The target was a sigma factor from Alistipes megaguti.

Target sequence: MYCPPPGFEEIYAKYKSYFVRIAMSYVWDRMAAEDIVTDSFVVFWTNRHDLDQRNIPTYIYTVIVRKCRNWLRDRVQHQRAHDTLQQTELRILEDS

Starting nanobody, numbered sequentially like the target: QVQLVESGGGLVQAGGSLTLSCVASGRTSSINIMGWFRQAPGKEREFVAAINLSSGSTNYADSVKGRFTISRDDAKNTVYLQMNSLKPEETAVYYCAATRIPLISTEEEFYQYWGQGTQVTVSS

Computed backbone of the complex, before any changes:
Amino acid sequence: MYCPPPGFEEIYAKYKSYFVRIAMSYVWDRMAAEDIVTDSFVVFWTNRHDLDQRNIPTYIYTVIVRKCRNWLRDRVQHQRAHDTLQQTELRILEDS
Amino acid sequence: QVQLVESGGGLVQAGGSLTLSCVASGRTSSINIMGWFRQAPGKEREFVAAINLSSGSTNYADSVKGRFTISRDDAKNTVYLQMNSLKPEETAVYYCAATRIPLISTEEEFYQYWGQGTQVTVSS
């Protein structure tokens, strides 16, 4: 049974709304923004023992921005990969 | 790295006015928020005011609202704190602070860069 560690939920509750506002400025999708913020807090929590306490908000911010940019890039790469695969399939049919 | 240098502190009588300045230098292009905190003797450092350098949006502690005004220069590397109607309890070291996080926070842990502080003394 998974139990959240002591302190995780307190830090998350304290900063969630602040960081969702930041994520929203990148993705313009409330559900995506909330998922990215949640995932970013998990990354922070996993790596917390390597961090200086005074750097916590900056670290979380950096993770959020990276995930927001990856989310946007994945949408573009998904479209490019779909387009490329479609063209490859057409060429294969023409050659066979 | 960013360096912050405050100026304009000094002695002023209660009811008087004073203007603080903070100049940022170094890798300033990534800074989004600049602001002011203060620490009175024996007290915790507390938020005073901050400004978003891009949008011009501001936030003030309730205790200074209407009396203090934060502003920025055209180059967005200098901020000013105009302090009017000063009270003796506003005697403190005033610190300039800055962060790359683009949303104002009143919590000092959100600010990456700090000046050395400038003393403001308000005599009764």

All structures and outcomes here were computed, and none was confirmed by experiment.

The first trial made the mutation I101V in the nanobody's CDR3 loop, where the isoleucine lay against target Y18, P57 and Y61. Predicted binding was far weaker, and the model found no reliable placement for the variant. Valine is only one carbon shorter, which suggests that the full reach of isoleucine was needed among these rings.

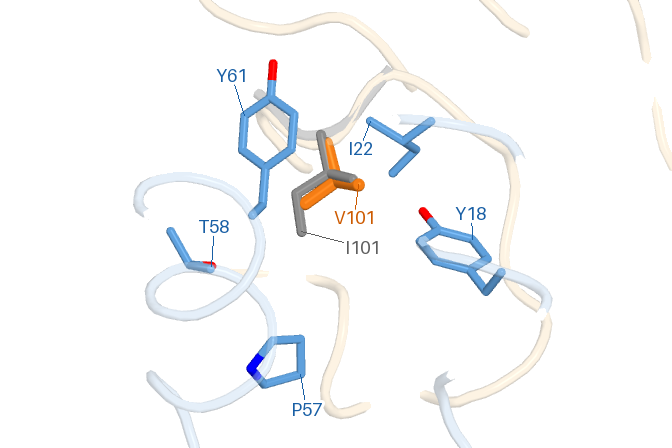
Mutation I101V near target Y18, P57 and Y61, with the old side chain gray, the new one orange and target residues blue. The close-ups each come from a single predicted structure, whose polar contacts are dashed; the description keeps to bonds found in a majority of the models.

F110D replaced a CDR3 phenylalanine nestled among target Y15, Y18, F19 and P57. The variant ranked far worse than its parent and had no dependable binding mode. Aspartate probably left this aromatic pocket unfilled while bringing a charge that would be costly to bury.

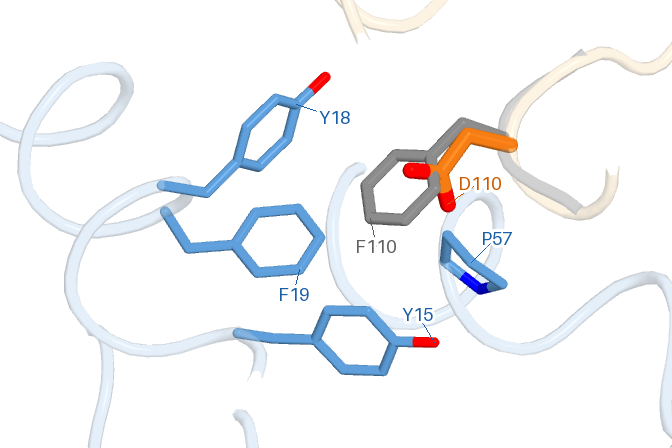
F110D overlaid on the parent's pose, with target Y15, Y18, F19 and P57.

Next came R100V, at a CDR3 arginine that only grazed target T58, Y61 and T62. Computed binding went up, and the variant became the parent. Valine still brushed T58 and Y61, while binder Q112 gained a hydrogen bond to target T58. Replacing a long, flexible side chain with a compact one may have helped the neighboring loop settle.

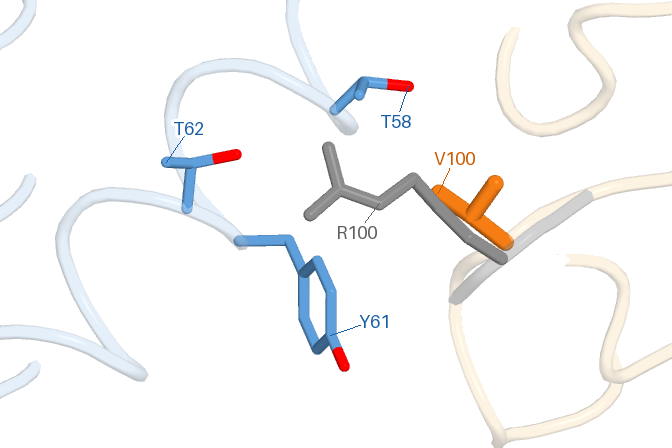
R100V beside target T58, Y61 and T62.

Y111D changed a CDR3 tyrosine that made only glancing contact with target N55. By the model, this design was much less likely to bind, and its position was uncertain. So small a contact does not explain the loss; the ring may have supported the loop's own shape.

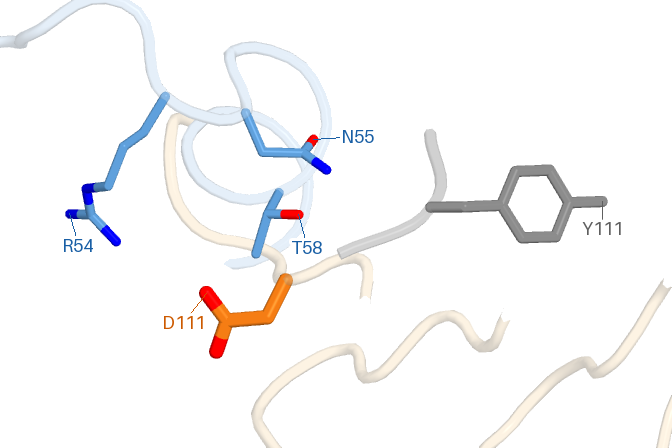
Y111D superimposed on the parent's pose, near target R54, N55 and T58.

L103F+F110I altered two CDR3 residues together. Binder L103 rested against target Y18, R21 and I22 and hydrogen-bonded to Y18 through its backbone, while binder F110 occupied the aromatic pocket. The pair greatly underperformed in silico, yielding no trustworthy complex. Both replacements were hydrophobic, so shape probably mattered, though either could have been responsible.

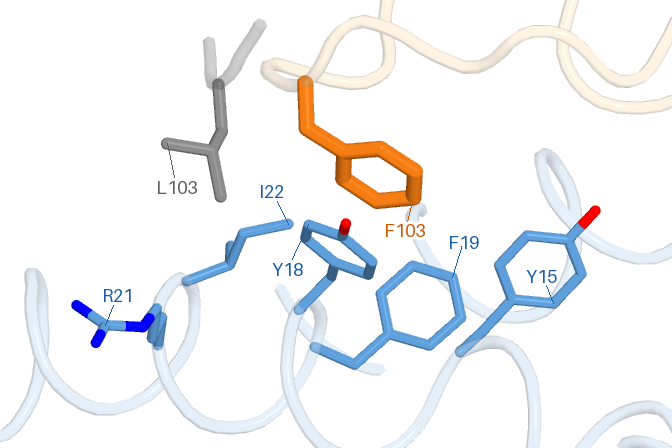
L103F with target Y15, Y18, F19, R21 and I22.

L103R+F110Y revisited the same leucine and phenylalanine, which flanked target Y18. Predicted binding fell steeply, and the model could not settle on an arrangement. Arginine would bring a positive charge near target R21, and tyrosine would add a hydroxyl to a largely nonpolar pocket, but their effects could not be separated.

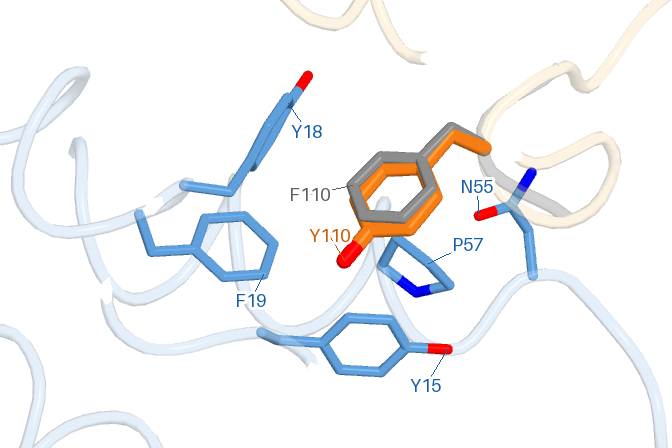
F110Y laid over the parent's pose, among target Y15, Y18, F19 and P57.

S105I exchanged a small CDR3 serine lying against target Y18. It ranked far below the parent, with no credible docking. A branched side chain may have been too bulky here, or the loop may have depended on the serine hydroxyl.

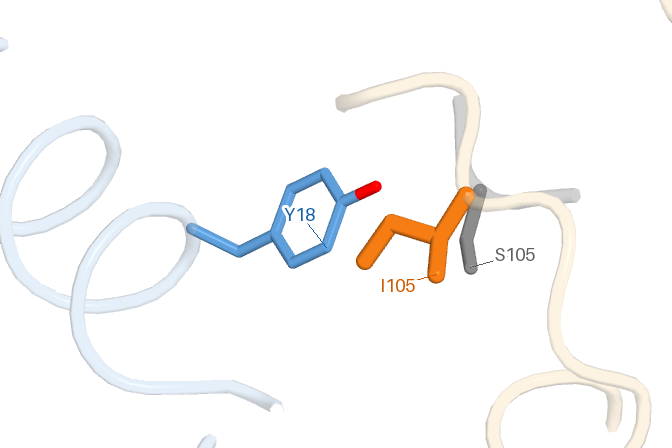
S105I next to target Y18.

N52R+E109L combined a CDR2 position that had no consistent target contact with a CDR3 glutamate that formed a salt bridge to target K14 and a hydrogen bond to target Y15. The double mutant outperformed the parent in silico and was carried forward.

The nanobody shifted on the target. Its R52 hydrogen-bonded to the backbone of target L93 and lay against target E94, and its L109 met target Q53 and P57. Binder E107 now leaned on target Y15 and hydrogen-bonded to it, while binder Q112 rested on target T58. The salt bridge was thus dispensable in this combination, perhaps because leucine added nonpolar contact while another glutamate took over at Y15. Neither mutation was tested alone.

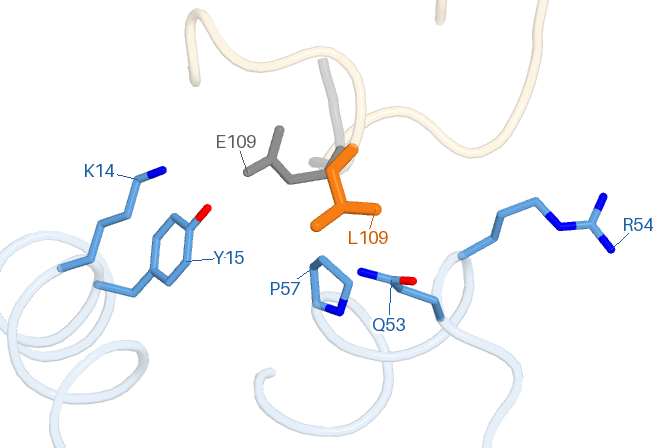
E109L with target K14, Y15, Q53, R54 and P57.

P102I replaced a CDR3 proline that sat against target Y61. Predicted binding was stronger, making this the new parent. Isoleucine kept that contact and also reached target I22 and Y26, probably covering hydrophobic surface that the compact proline had left open.

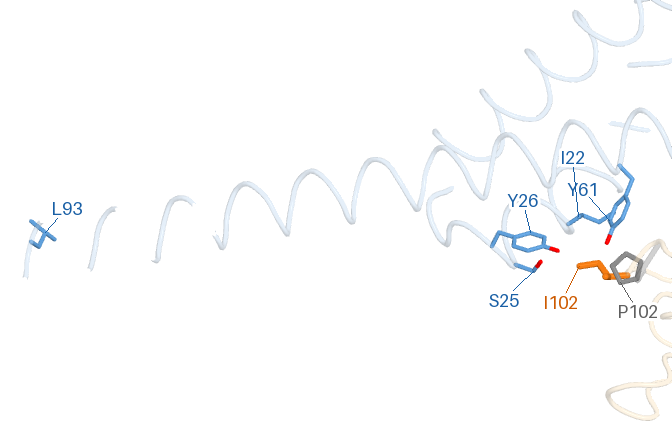
P102I amid target I22, S25, Y26 and Y61.

S105W returned to the serine beside target Y18. Computed binding dropped sharply, and no well-defined complex emerged. Together with the isoleucine result, this suggested little room for a large hydrophobic group, even one capable of stacking on tyrosine.

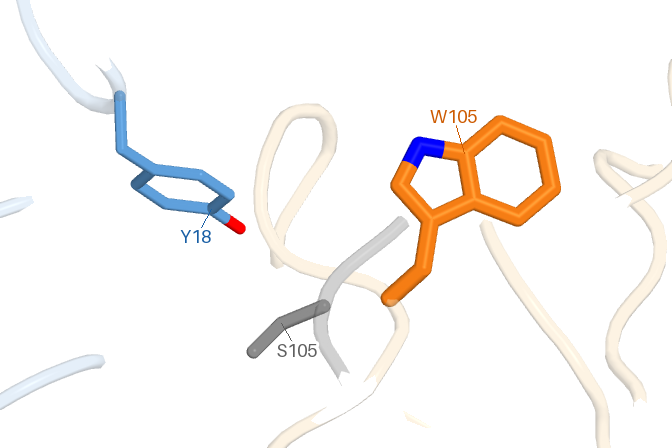
S105W placed on the parent's pose, beside target Y18.

I104T changed a CDR3 isoleucine that only skimmed target Y18. The variant ranked much worse. The nanobody moved, and threonine made no lasting contact with the target. The lost contact seems too minor to account for this, so the isoleucine may have helped to organize the loop.

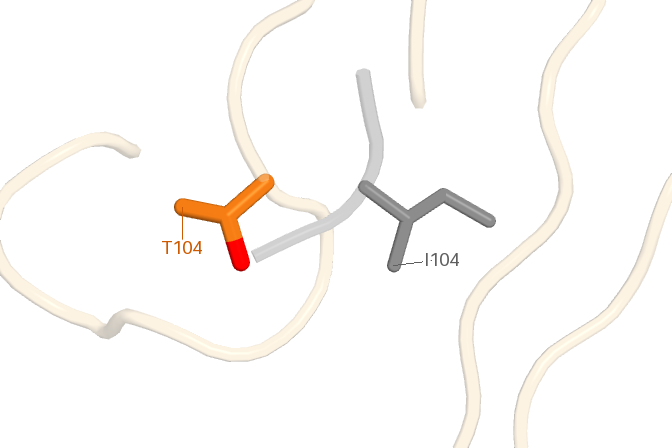
I104T with the parent overlaid on the variant's pose, where no target residue is near enough to be drawn.

I101L swapped in an isomer of the isoleucine that by then touched target Y18, P57, T58 and Y61. The model rated it much less likely to bind. Leucine retained Y18 and Y61 but lost P57 and T58, and binder E107 lost its hold on target Y15. Since both valine and leucine fell short, the site appeared to select for isoleucine's length and branching together.

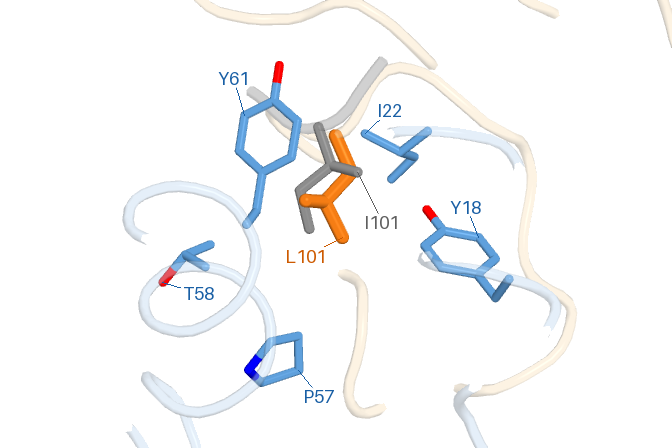
I101L surrounded by target Y18, P57, T58 and Y61.

E107Y+L109I replaced the CDR3 glutamate that lay along target Y15 and hydrogen-bonded to it, and the leucine that now contacted target R54 and P57. This design underperformed by a wide margin in silico and could not be placed reliably. Loss of the carboxylate, the bulk of the ring or the altered branching at 109 could each have contributed.

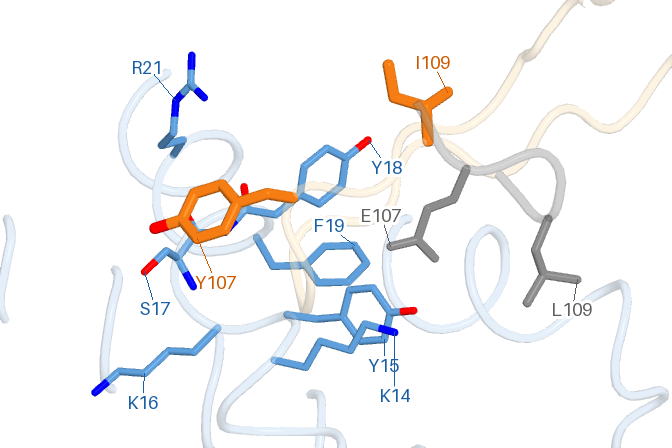
E107Y+L109I superimposed on the parent's pose, near target K14, Y15, Y18 and F19.

E107D shortened that same glutamate at target Y15 while preserving its charge. Predicted binding was far weaker. Aspartate still formed the hydrogen bond but no longer lay against the tyrosine. Glutamate's extra methylene probably supplied useful surface contact and let the bond form without strain.

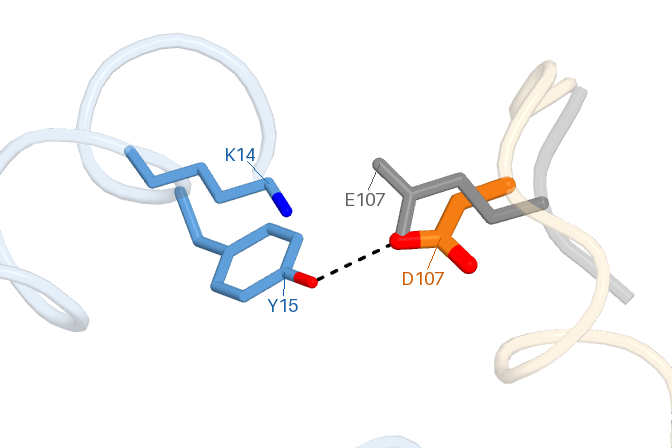
E107D beside target K14 and Y15.

F110W enlarged the ring held among target Y15, Y18, F19 and P57. Computed binding went down heavily, and the pose became uncertain. With every replacement at 110 having fared poorly, alone or in a pair, the pocket seemed closely matched to phenylalanine in both size and polarity.

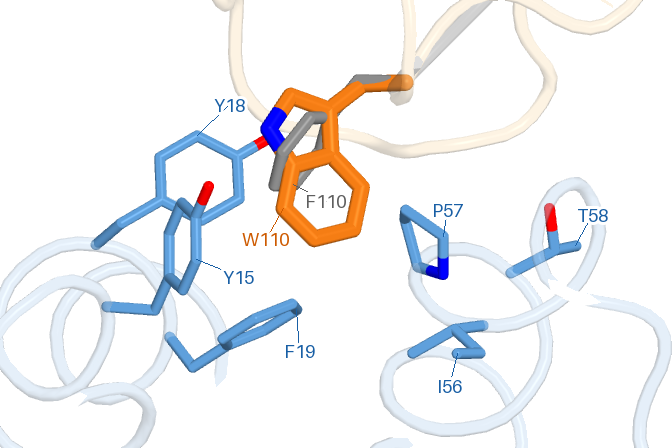
F110W overlaid on the parent's pose, with target Y15, Y18, F19 and P57.

I102K+L103Y changed adjacent CDR3 residues, the isoleucine touching target I22, Y26 and Y61 and the leucine touching target Y18, R21 and I22. The pair ranked far worse, and the model offered no convincing complex. A charge on the hydrophobic patch and a bulky ring in the leucine's place were both plausible causes.

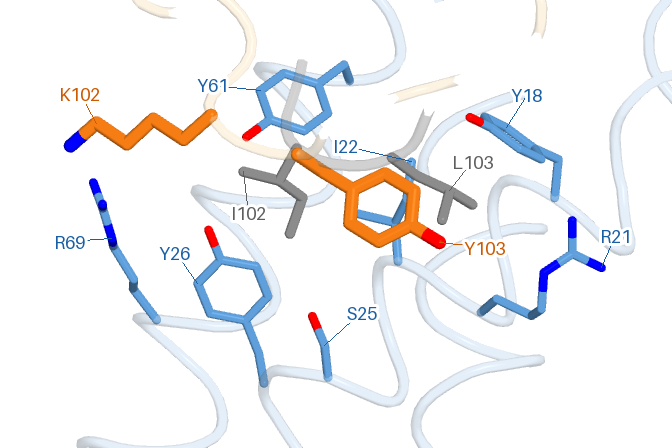
I102K+L103Y near target Y18, R21, I22, Y26 and Y61.

L103I moved the branch point of the leucine that spanned target Y18, R21 and I22. The variant underperformed its parent in silico. It preserved the backbone hydrogen bond to Y18 and the contacts with Y18 and I22, but no longer reached R21. Leucine, branching farther from the backbone, apparently fitted this surface better.

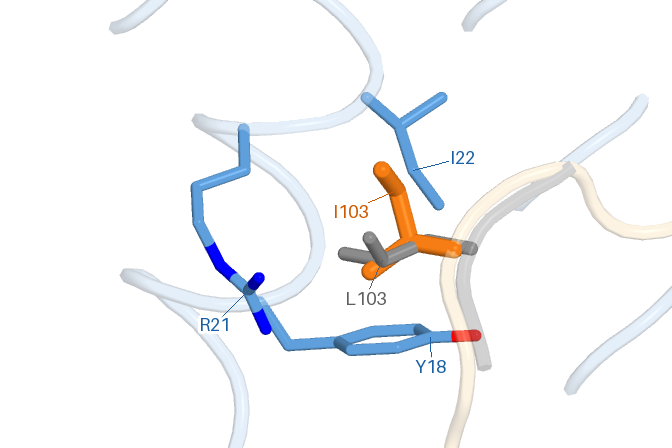
L103I against target Y18, R21 and I22.

L103T put a smaller, polar residue on the same surface of target Y18, R21 and I22. By the model, it was far less likely to bind than the parent. Like isoleucine, threonine kept the backbone bond and touched Y18 and I22 while missing R21. The steeper decline probably reflected its smaller nonpolar surface and a hydroxyl in hydrophobic surroundings.

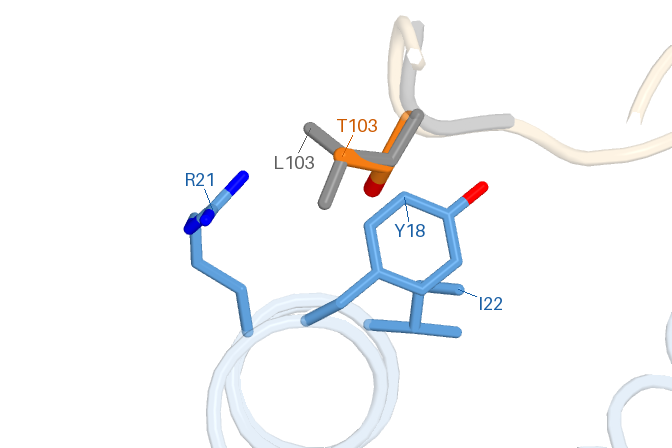
L103T against target Y18, R21 and I22.

The best design overall carried N52R+R100V+P102I+E109L. It ranked far better than the starting nanobody, and its interface was predicted with confidence.

Final sequence: QVQLVESGGGLVQAGGSLTLSCVASGRTSSINIMGWFRQAPGKEREFVAAIRLSSGSTNYADSVKGRFTISRDDAKNTVYLQMNSLKPEETAVYYCAATVIILISTEELFYQYWGQGTQVTVSS

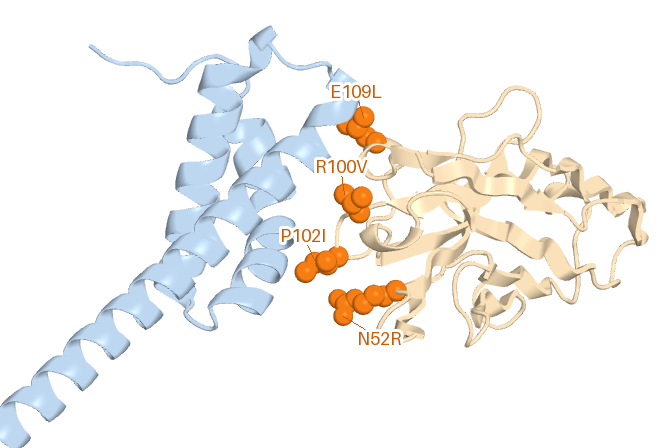
The final complex, with the target pale blue, the binder pale orange and the side chains that differ from the start shown as orange spheres.

The predictions favored a CDR3 loop fitted closely to a helical, tyrosine-rich surface of the target. Its core was binder F110 in the pocket of target Y15, Y18, F19 and P57, together with three aliphatic residues. Isoleucine suited binder position 101, against target Y18, P57, T58 and Y61, and position 102, against target I22, Y26 and Y61. Leucine suited position 103, where it reached target R21 as well as Y18 and I22 and its backbone hydrogen-bonded to Y18.

Around that core, the model preferred a small serine at binder 105 beside target Y18 and a full-length glutamate at 107 on target Y15. It also favored valine over arginine at 100. Binder L109, against target R54 and P57, was supported only jointly with R52, whose early contacts were not part of the final interface.

The changes to avoid, by these predictions, were charge or extra bulk in the aromatic pocket, large hydrophobic groups at 105, and the more polar replacements tried at I104 and Y111, even though those two binder residues scarcely met the target. Conservative swaps at 101, 103, 107 and 110 all weakened predicted binding, so this surface appeared to demand the particular length and shape of each side chain as well as its chemical class.